User: The target's chain ends in a leucine, which lies against several side chains of a nanobody. The target is bacterial aspartate 1-decarboxylase.

Target sequence: MFRTMLGGKIHRATVTEADLNYVGSITVDQDLLDAAGIYPNEKVAIVNNNNGERFETYTIAGKRGSGVICLNGAAARLVQKGDIVIIMSYVQLSEPEIAAHEPKVVLVDGNNKIRDIISYEPPHTVL

Starting nanobody: EVQLVESGGGLVQAGGSLRLSCAASGRTQFTIYTGWFRQAPGKERTFVARINGSGSSTYYADSVKGRFTISRDNAKNTVYLQMNSLKPEDTAIYYCAAKVVITYGRDEIYWGQGTQVTVSS

Predicted starting complex, target first:
Amino acid sequence: MFRTMLGGKIHRATVTEADLNYVGSITVDQDLLDAAGIYPNEKVAIVNNNNGERFETYTIAGKRGSGVICLNGAAARLVQKGDIVIIMSYVQLSEPEIAAHEPKVVLVDGNNKIRDIISYEPPHTVL
Amino acid sequence: EVQLVESGGGLVQAGGSLRLSCAASGRTQFTIYTGWFRQAPGKERTFVARINGSGSSTYYADSVKGRFTISRDNAKNTVYLQMNSLKPEDTAIYYCAAKVVITYGRDEIYWGQGTQVTVSS
Repeated sequence: MFRTMLGGKIHRATVTEADLNYVGSITVDQDLLDAAGIYPNEKVAIVNNNNGERFETYTIAGKRGSGVICLNGAAARLVQKGDIVIIMSYVQLSEPEIAAHEPKVVLVDGNNKIRDIISYEPPHTVL
Repeated sequence: EVQLVESGGGLVQAGGSLRLSCAASGRTQFTIYTGWFRQAPGKERTFVARINGSGSSTYYADSVKGRFTISRDNAKNTVYLQMNSLKPEDTAIYYCAAKVVITYGRDEIYWGQGTQVTVSS
């Protein structure tokens, strides 16, 4: 039996740009993708905390360390610069894989720099 | 990669204090935890304390609670271990360790070379 589980999450990032004239996607600083365990071109779900919009698109890797969060194409109509978004990937795991699954939640500051990484680890892990 | 350099070890009388430092360089923004372990002669390496990236969460081994304080200065990428009320049984090599996300959900643990702490009676 397969279950849909959280793959990774970038929590409350600030939208830095909206670009109607590019292909539908979200450009994300690759450091954030790496920390969350999200691949370039991976499907992500996005929630906009400012307006309640929920949508899906795929990622494009942005310049490392830039803090870029740019909504492209039609997705650009669902955000404004400065909006706070949650970016999530989901994975299909078999039951044996779930036991070892350690999803990452990336917390960022106002400049989209990594503040903390939460790893949901097996019980009794000290490091 | 992350590189860790410990400092601040030395010889101290029982009841005294020392502050250890762990300076980190490299991919430090990907760190989940930084912590301290210690190894007494002839013994296995044991956990002492850990702190998360922001410094908001700390955890201590029972043997050091109330005597040791872990803290960090993120402007300097440095984690500290303040050791008070030192006892001879605290004598060990103290190692800094960091758990770091490398990519695609994988973690690795990086270790420093250690710093000697000797507590005389």

What does the site look like?

Reply: The structures and binding effects here are all predicted, not measured, and numbering is sequential along each chain, without an antibody scheme. The target's tail, ending in Leu127, meets the nanobody's framework and all three CDR loops. Alongside it are strand residues, including the target's Lys104, Asp116 and Ile117, and a helix bearing its Asp31, Asp34 and Ala35.

User: The binder's Ser56, in CDR2, grazes the target's Asp116. Would Ser56 to Arg outcompete the starting design?

Reply: No, it is predicted to lose, so the start stays. Arginine finds no steady partner, and the binder's Arg50 stops packing against the target's Val126. New contacts with the target's Glu121 and Leu127 apparently do not compensate.

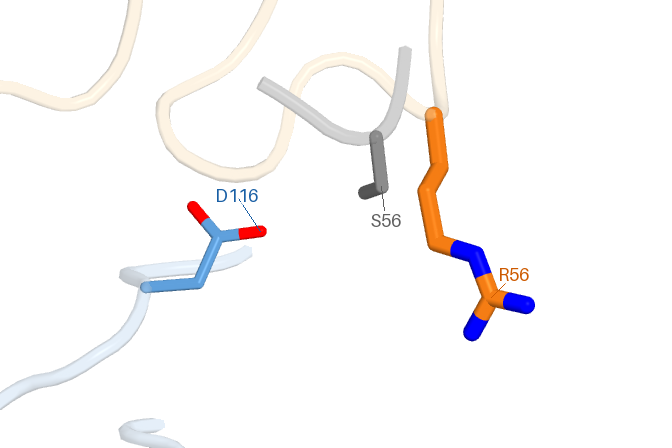
Ser56 to Arg near the target's Asp116, with the old side chain gray, the new one orange and target residues blue. These views use one predicted model apiece and draw its polar contacts as dashes; some don't hold up in repeat predictions, and the text doesn't count them.

User: The backbone of the binder's Gly53, also in CDR2, hydrogen-bonds to the target's Asp116. Does Gly53 to Pro give better affinity?

Reply: Yes, predicted affinity improves, making this the best design so far. Proline loses that bond and only brushes the target's Arg115 and Asp116, so contacts do not explain the gain. Its ring may hold the loop in a useful shape.

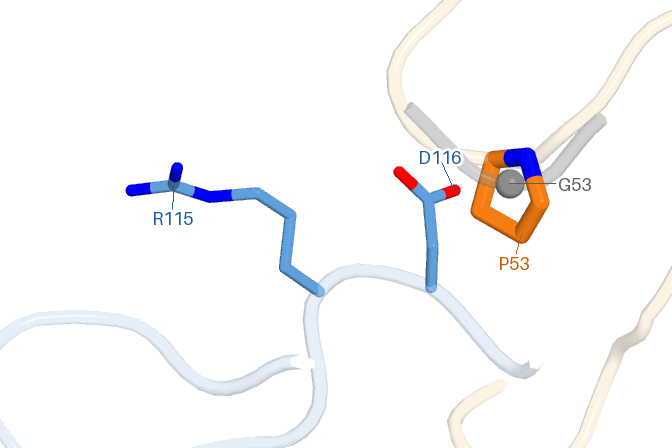
Gly53 to Pro beside the target's Arg115 and Asp116.

User: The binder's Thr31, in CDR1, skims the target's Ile117, and its Thr103, in CDR3, skims the target's Asp34. Thr31 to Phe with Thr103 to Asn: keep or toss?

Reply: Keep; modelled binding improves, and both changes join Pro53 in the best design so far. Phe31 still only skims Ile117, and Asn103 has no lasting contact. The reason is unclear, and neither change can take the credit alone.

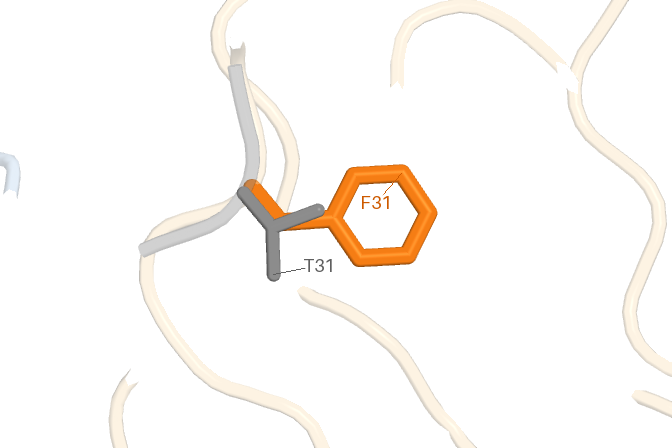
Thr31 to Phe, with no target residue near enough to draw.

User: The binder's Pro53 lightly touches the target's Arg115 and Asp116. Would Pro53 to Thr beat the best design so far?

Reply: No, it would plausibly lose, and proline stays. Threonine restores the backbone hydrogen bond to Asp116, yet like glycine it trails proline. Loop rigidity may matter more than that bond.

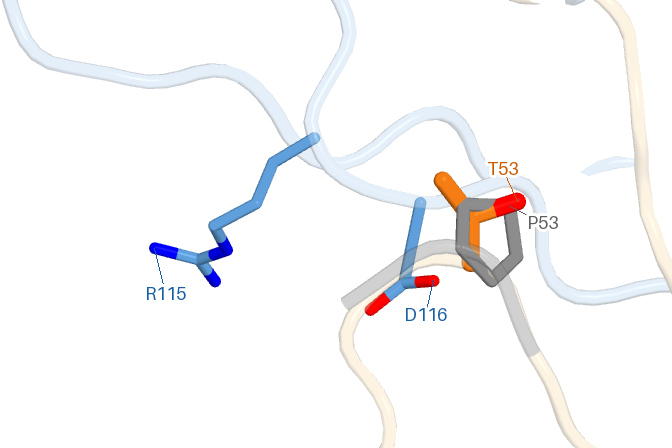
Pro53 to Thr beside the target's Arg115 and Asp116.

User: In CDR1, the binder's Phe30 rests on the target's Asp31, Asp34, Ala35 and Ile114, while its Phe31 grazes Ile117. Does Phe30 to Gly with Phe31 to Thr raise affinity?

Reply: No, predicted affinity is far poorer, so both are dropped. Gly30 only brushes the target's Ile114 and Ile117, and Thr31 grazes Ile117. The binder's Ile32 also leaves the target's Ser119, and its Arg27 nears the like-charged Arg64. Losing the ring against the helix probably hurts, though the two changes are not separated.

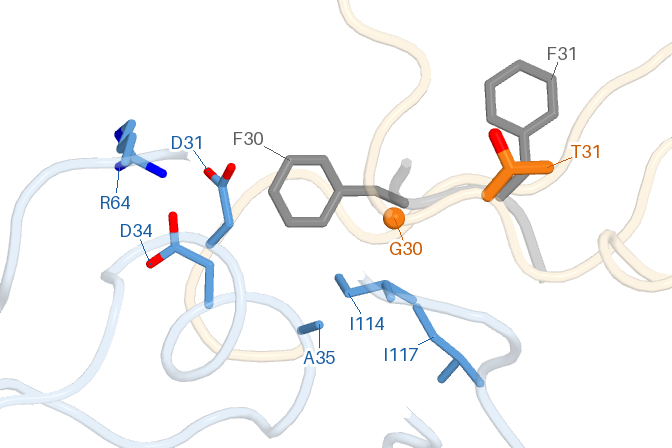
Phe30 to Gly and Phe31 to Thr, with the target's Asp31, Asp34, Ala35, Ile114 and Ile117.

User: The binder's Ile102, in CDR3, has no steady target contact. Ile102 to Glu, with Phe30 to Gly removing that same ring: keep or toss?

Reply: Toss; computed binding is much worse. The helix packing at position 30 disappears again, and Glu102 just reaches the target's Asp34, another acid. Either could contribute. The binder's Gln29 gains contacts with the target's Ile114, seemingly too little to replace the ring.

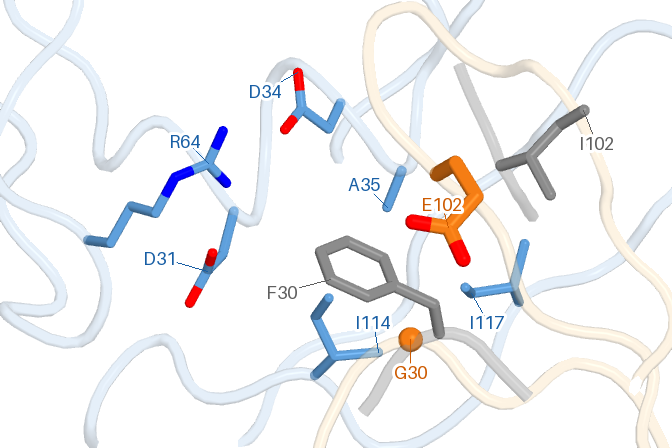
Phe30 to Gly and Ile102 to Glu, with the target's Asp31, Asp34, Ala35, Ile114 and Ile117.

User: The binder's Tyr33, in CDR1, lies against the target's Leu127. Would Tyr33 to Ser outcompete the best design so far?

Reply: Plausibly not; they look evenly matched, and tyrosine stays. Serine hardly reaches Leu127, but the binder's Arg50 now packs there, which may make up for the ring.

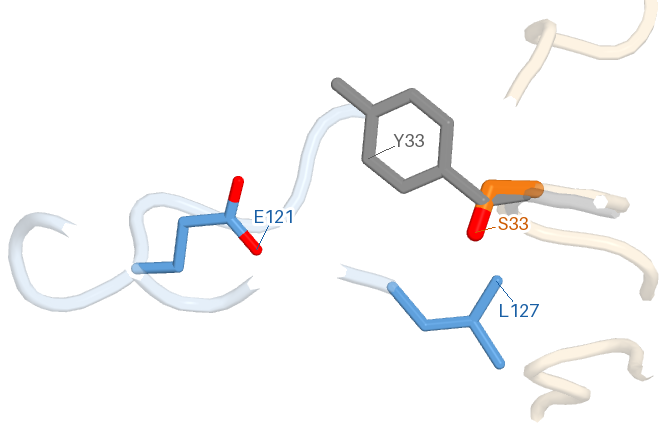
Tyr33 to Ser near the target's Glu121 and Leu127.

User: The binder's Phe30 covers the target's helix and Ile114, and its Pro53 brushes Arg115 and Asp116. Does Phe30 to Gly with Pro53 to Trp improve affinity?

Reply: No, it is expected to be far poorer, and neither is kept. Tryptophan packs against the target's Arg115 and makes the backbone bond to Asp116, but Gly30 merely grazes Ile117. All three mutants with Gly30 fare badly, which points to Phe30, though each carries a second change.

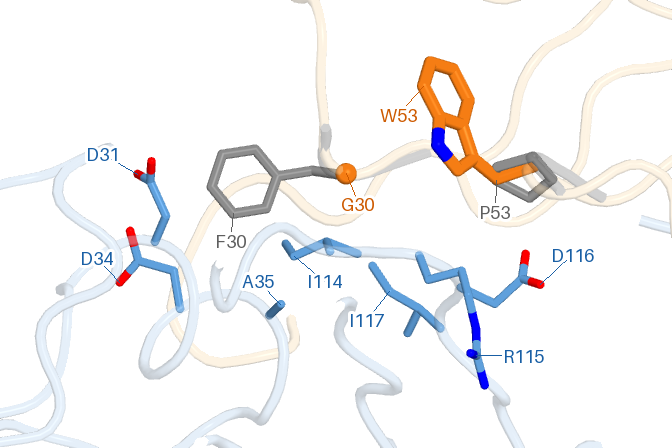
Phe30 to Gly and Pro53 to Trp, with the target's Asp31, Asp34, Ala35 and Ile114 through Ile117.

User: The binder's Phe31 makes only glancing contact with the target's Ile117. Phe31 to Asp: keep or toss?

Reply: Toss; predicted binding worsens sharply. Aspartate touches Ile117 just as lightly, while neighboring Phe30 loses its packing on the target's Asp34. A charge here may unsettle CDR1 or suit this acid-rich surface poorly, but direct contacts explain little.

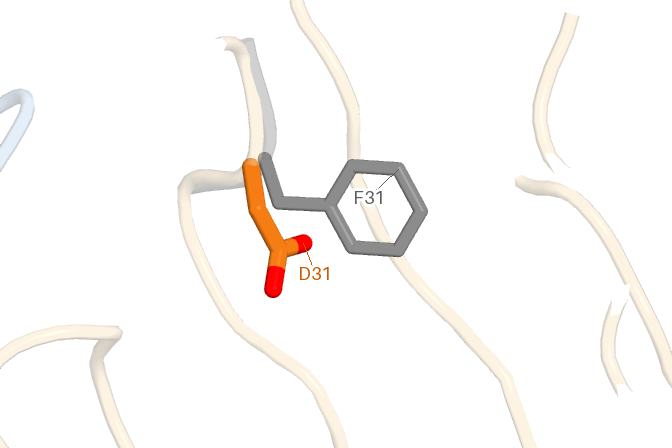
Phe31 to Asp, with no target residue within drawing range.

User: The binder's Lys99, in CDR3, forms a salt bridge with the target's Glu121, packs against Leu127 and hydrogen-bonds to its backbone. Its Ser56 grazes Asp116. Would Ser56 to Arg with Lys99 to Phe outcompete the best design so far?

Reply: No, it is predicted to lose by a wide margin, so both are discarded. Phe99 makes no steady contact, Arg56 sits near the target's positive Arg115, and the binder's Tyr33 and Arg50 each lose a contact with the tail. Arg56 was unfavorable alone in the starting design, but the larger drop suggests that the lysine matters too.

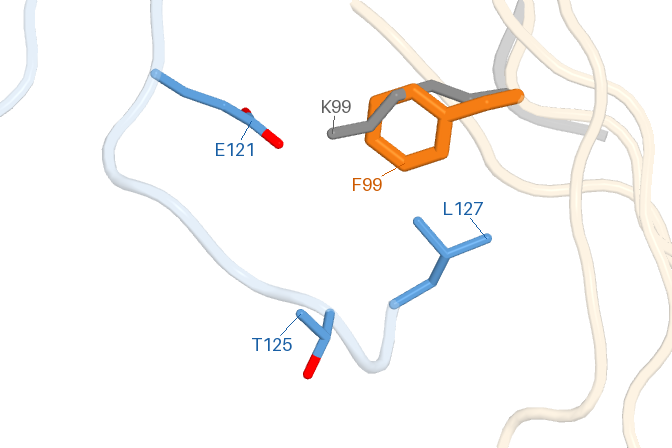
Lys99 to Phe, with the target's Glu121, Thr125 and Leu127.

User: In CDR2, the binder's Asn52 and Pro53 both skim the target's Asp116, and Pro53 also skims Arg115. Does Asn52 to Asp with Pro53 to Asn give better affinity?

Reply: No, modelled affinity is much poorer, and neither carries forward. Asp52 puts negative charge beside Asp116, Asn53 keeps only the light contacts, and the binder's Ser54 loses its backbone bond to Asp116. Repulsion and a looser loop could both be responsible.

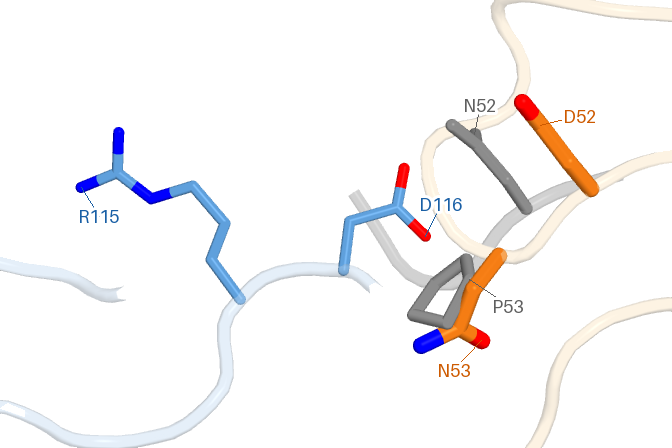
Asn52 to Asp and Pro53 to Asn beside the target's Arg115 and Asp116.

User: The binder's Ala97, at the base of CDR3, just reaches the target's Leu127. Ala97 to Pro: keep or toss?

Reply: Toss; binding is predicted to worsen. Proline packs against Leu127, but the binder's Arg50 loses its packing on the target's Val126. Proline may distort the strand leading into CDR3 or shift the tail.

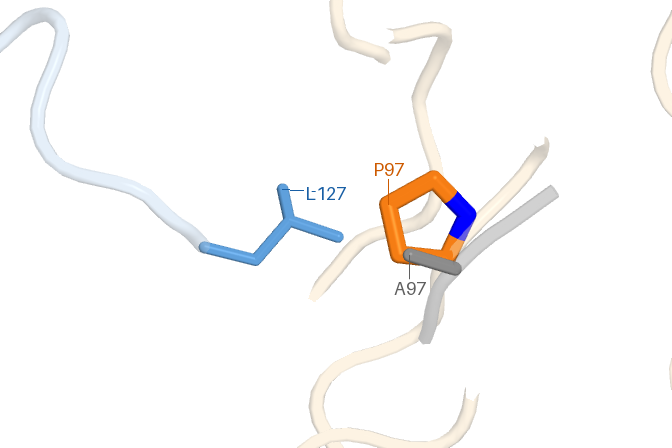
Ala97 to Pro beside the target's Leu127.

User: The binder's Ile32, in CDR1, nestles against the target's Lys104, Ile117 and Ser119. Would Ile32 to Phe beat the best design so far?

Reply: No, it would plausibly lose heavily, so isoleucine stays. Phenylalanine meets the same three residues, but the binder's Val101 comes off the target's Ile117, and its Phe30 off Asp34. Despite some new contacts elsewhere, the larger ring seems to crowd its neighbors.

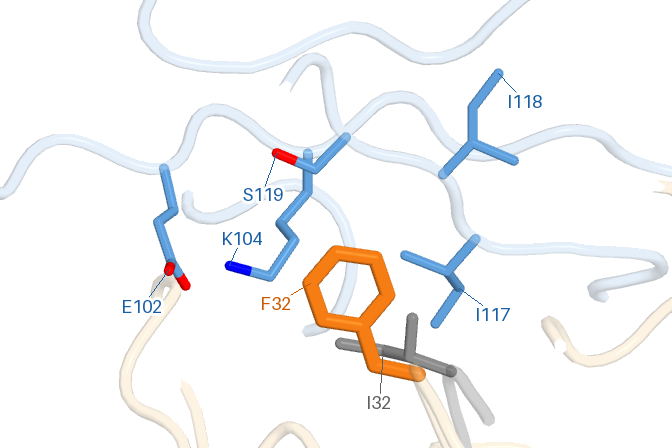
Ile32 to Phe, with the target's Lys104, Ile117 and Ser119.

User: The binder's Asp107, in CDR3, forms a salt bridge with the target's Lys104 but sits near its negative Glu102. Does Asp107 to Arg improve affinity?

Reply: No, computed affinity is far poorer, and aspartate stays. Arginine pairs with Glu102 instead, while Lys104 loses the salt bridge and its contacts with the binder's Ile32 and Gly105. That network around Lys104 appears worth more than relieving the repulsion.

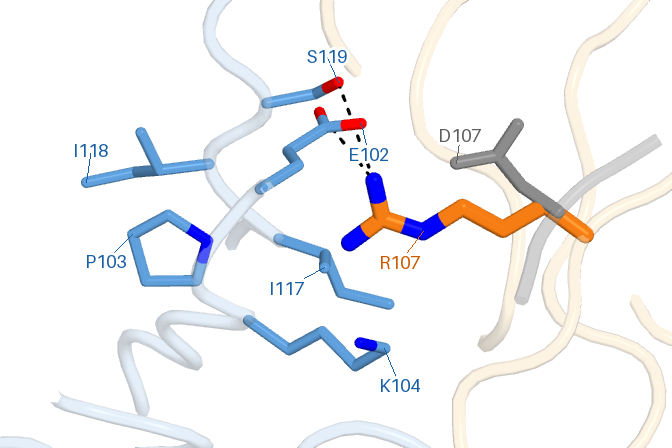
Asp107 to Arg, with the target's Glu102 and Lys104.

User: The binder's Tyr104, in CDR3, leans on the target's Tyr39. Tyr104 to Phe: keep or toss?

Reply: Either; predicted binding is about the same, and tyrosine is retained. Phenylalanine packs on Tyr39 too, suggesting that the hydroxyl adds little.

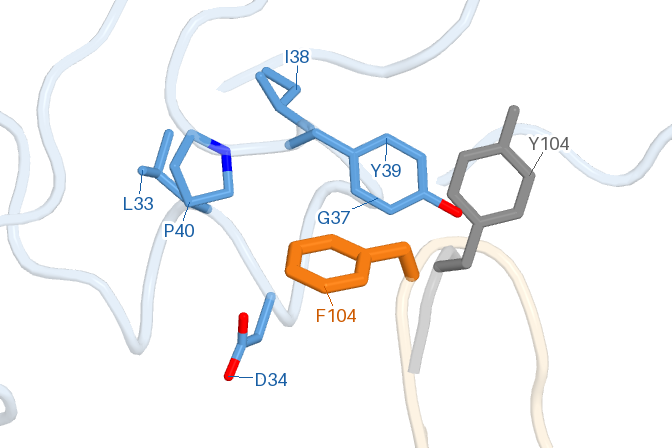
Tyr104 to Phe, with the target's Tyr39 and its neighbors.

User: The binder's Tyr33 still rests on the target's Leu127. Would Tyr33 to Val outcompete the best design so far?

Reply: Plausibly not; they look about level, so tyrosine remains. Valine also packs against Leu127. Since serine is tolerated too, this position seems undemanding.

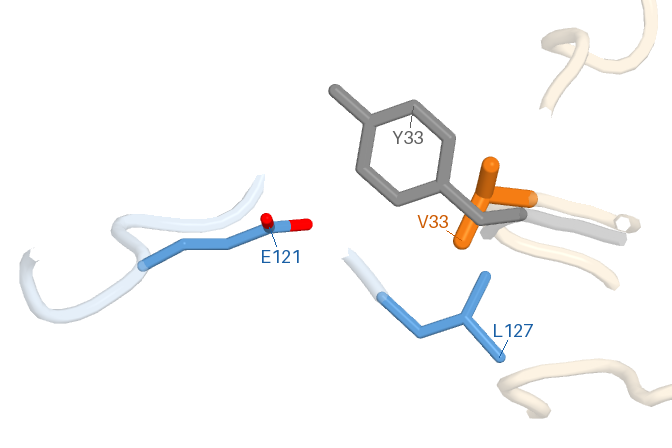
Tyr33 to Val near the target's Glu121 and Leu127.

User: Which design comes out best, and what does this target want?

Reply: The best carries Gly53 to Pro, Thr31 to Phe and Thr103 to Asn. It is predicted to bind better than the start, with moderate confidence in its interface.

Final nanobody: EVQLVESGGGLVQAGGSLRLSCAASGRTQFFIYTGWFRQAPGKERTFVARINPSGSSTYYADSVKGRFTISRDNAKNTVYLQMNSLKPEDTAIYYCAAKVVINYGRDEIYWGQGTQVTVSS

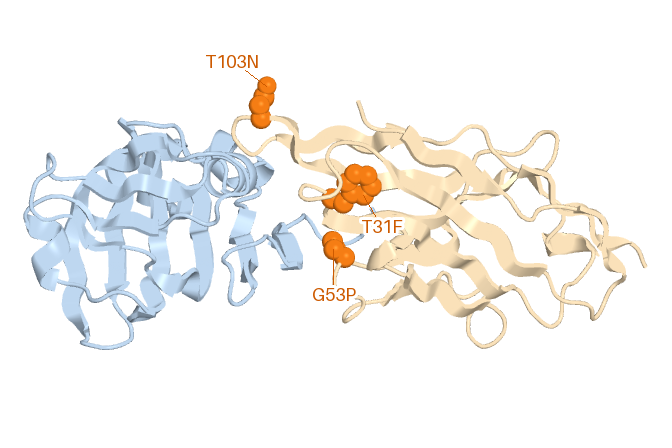
The final complex, with the target pale blue, the binder pale orange and side chains that differ from the start as orange spheres.

The predictions favor a binder with aromatic Phe30 against the target's helix, compact Ile32 against its strands, and two charge pairs: the binder's Lys99 with the target's Glu121, and its Asp107 with the target's Lys104. The evidence for Phe30 and Lys99 comes from paired changes. The binder's Phe37, Phe47 and Arg50 cradle the target's tail and its Ser54 bonds to Asp116, though none is tested directly.

Binder position 53 does best with proline, and Phe31 with Asn103 is favored as a pair. Position 33 accepts tyrosine, serine or valine, and position 104 either ring tried. The predictions argue against aspartate at 31, phenylalanine at 32, arginine at 56 or 107 and proline at 97, and less certainly against glycine at 30 or an acid facing the target's Asp116. An added contact is a poor guide when it costs those already holding the interface.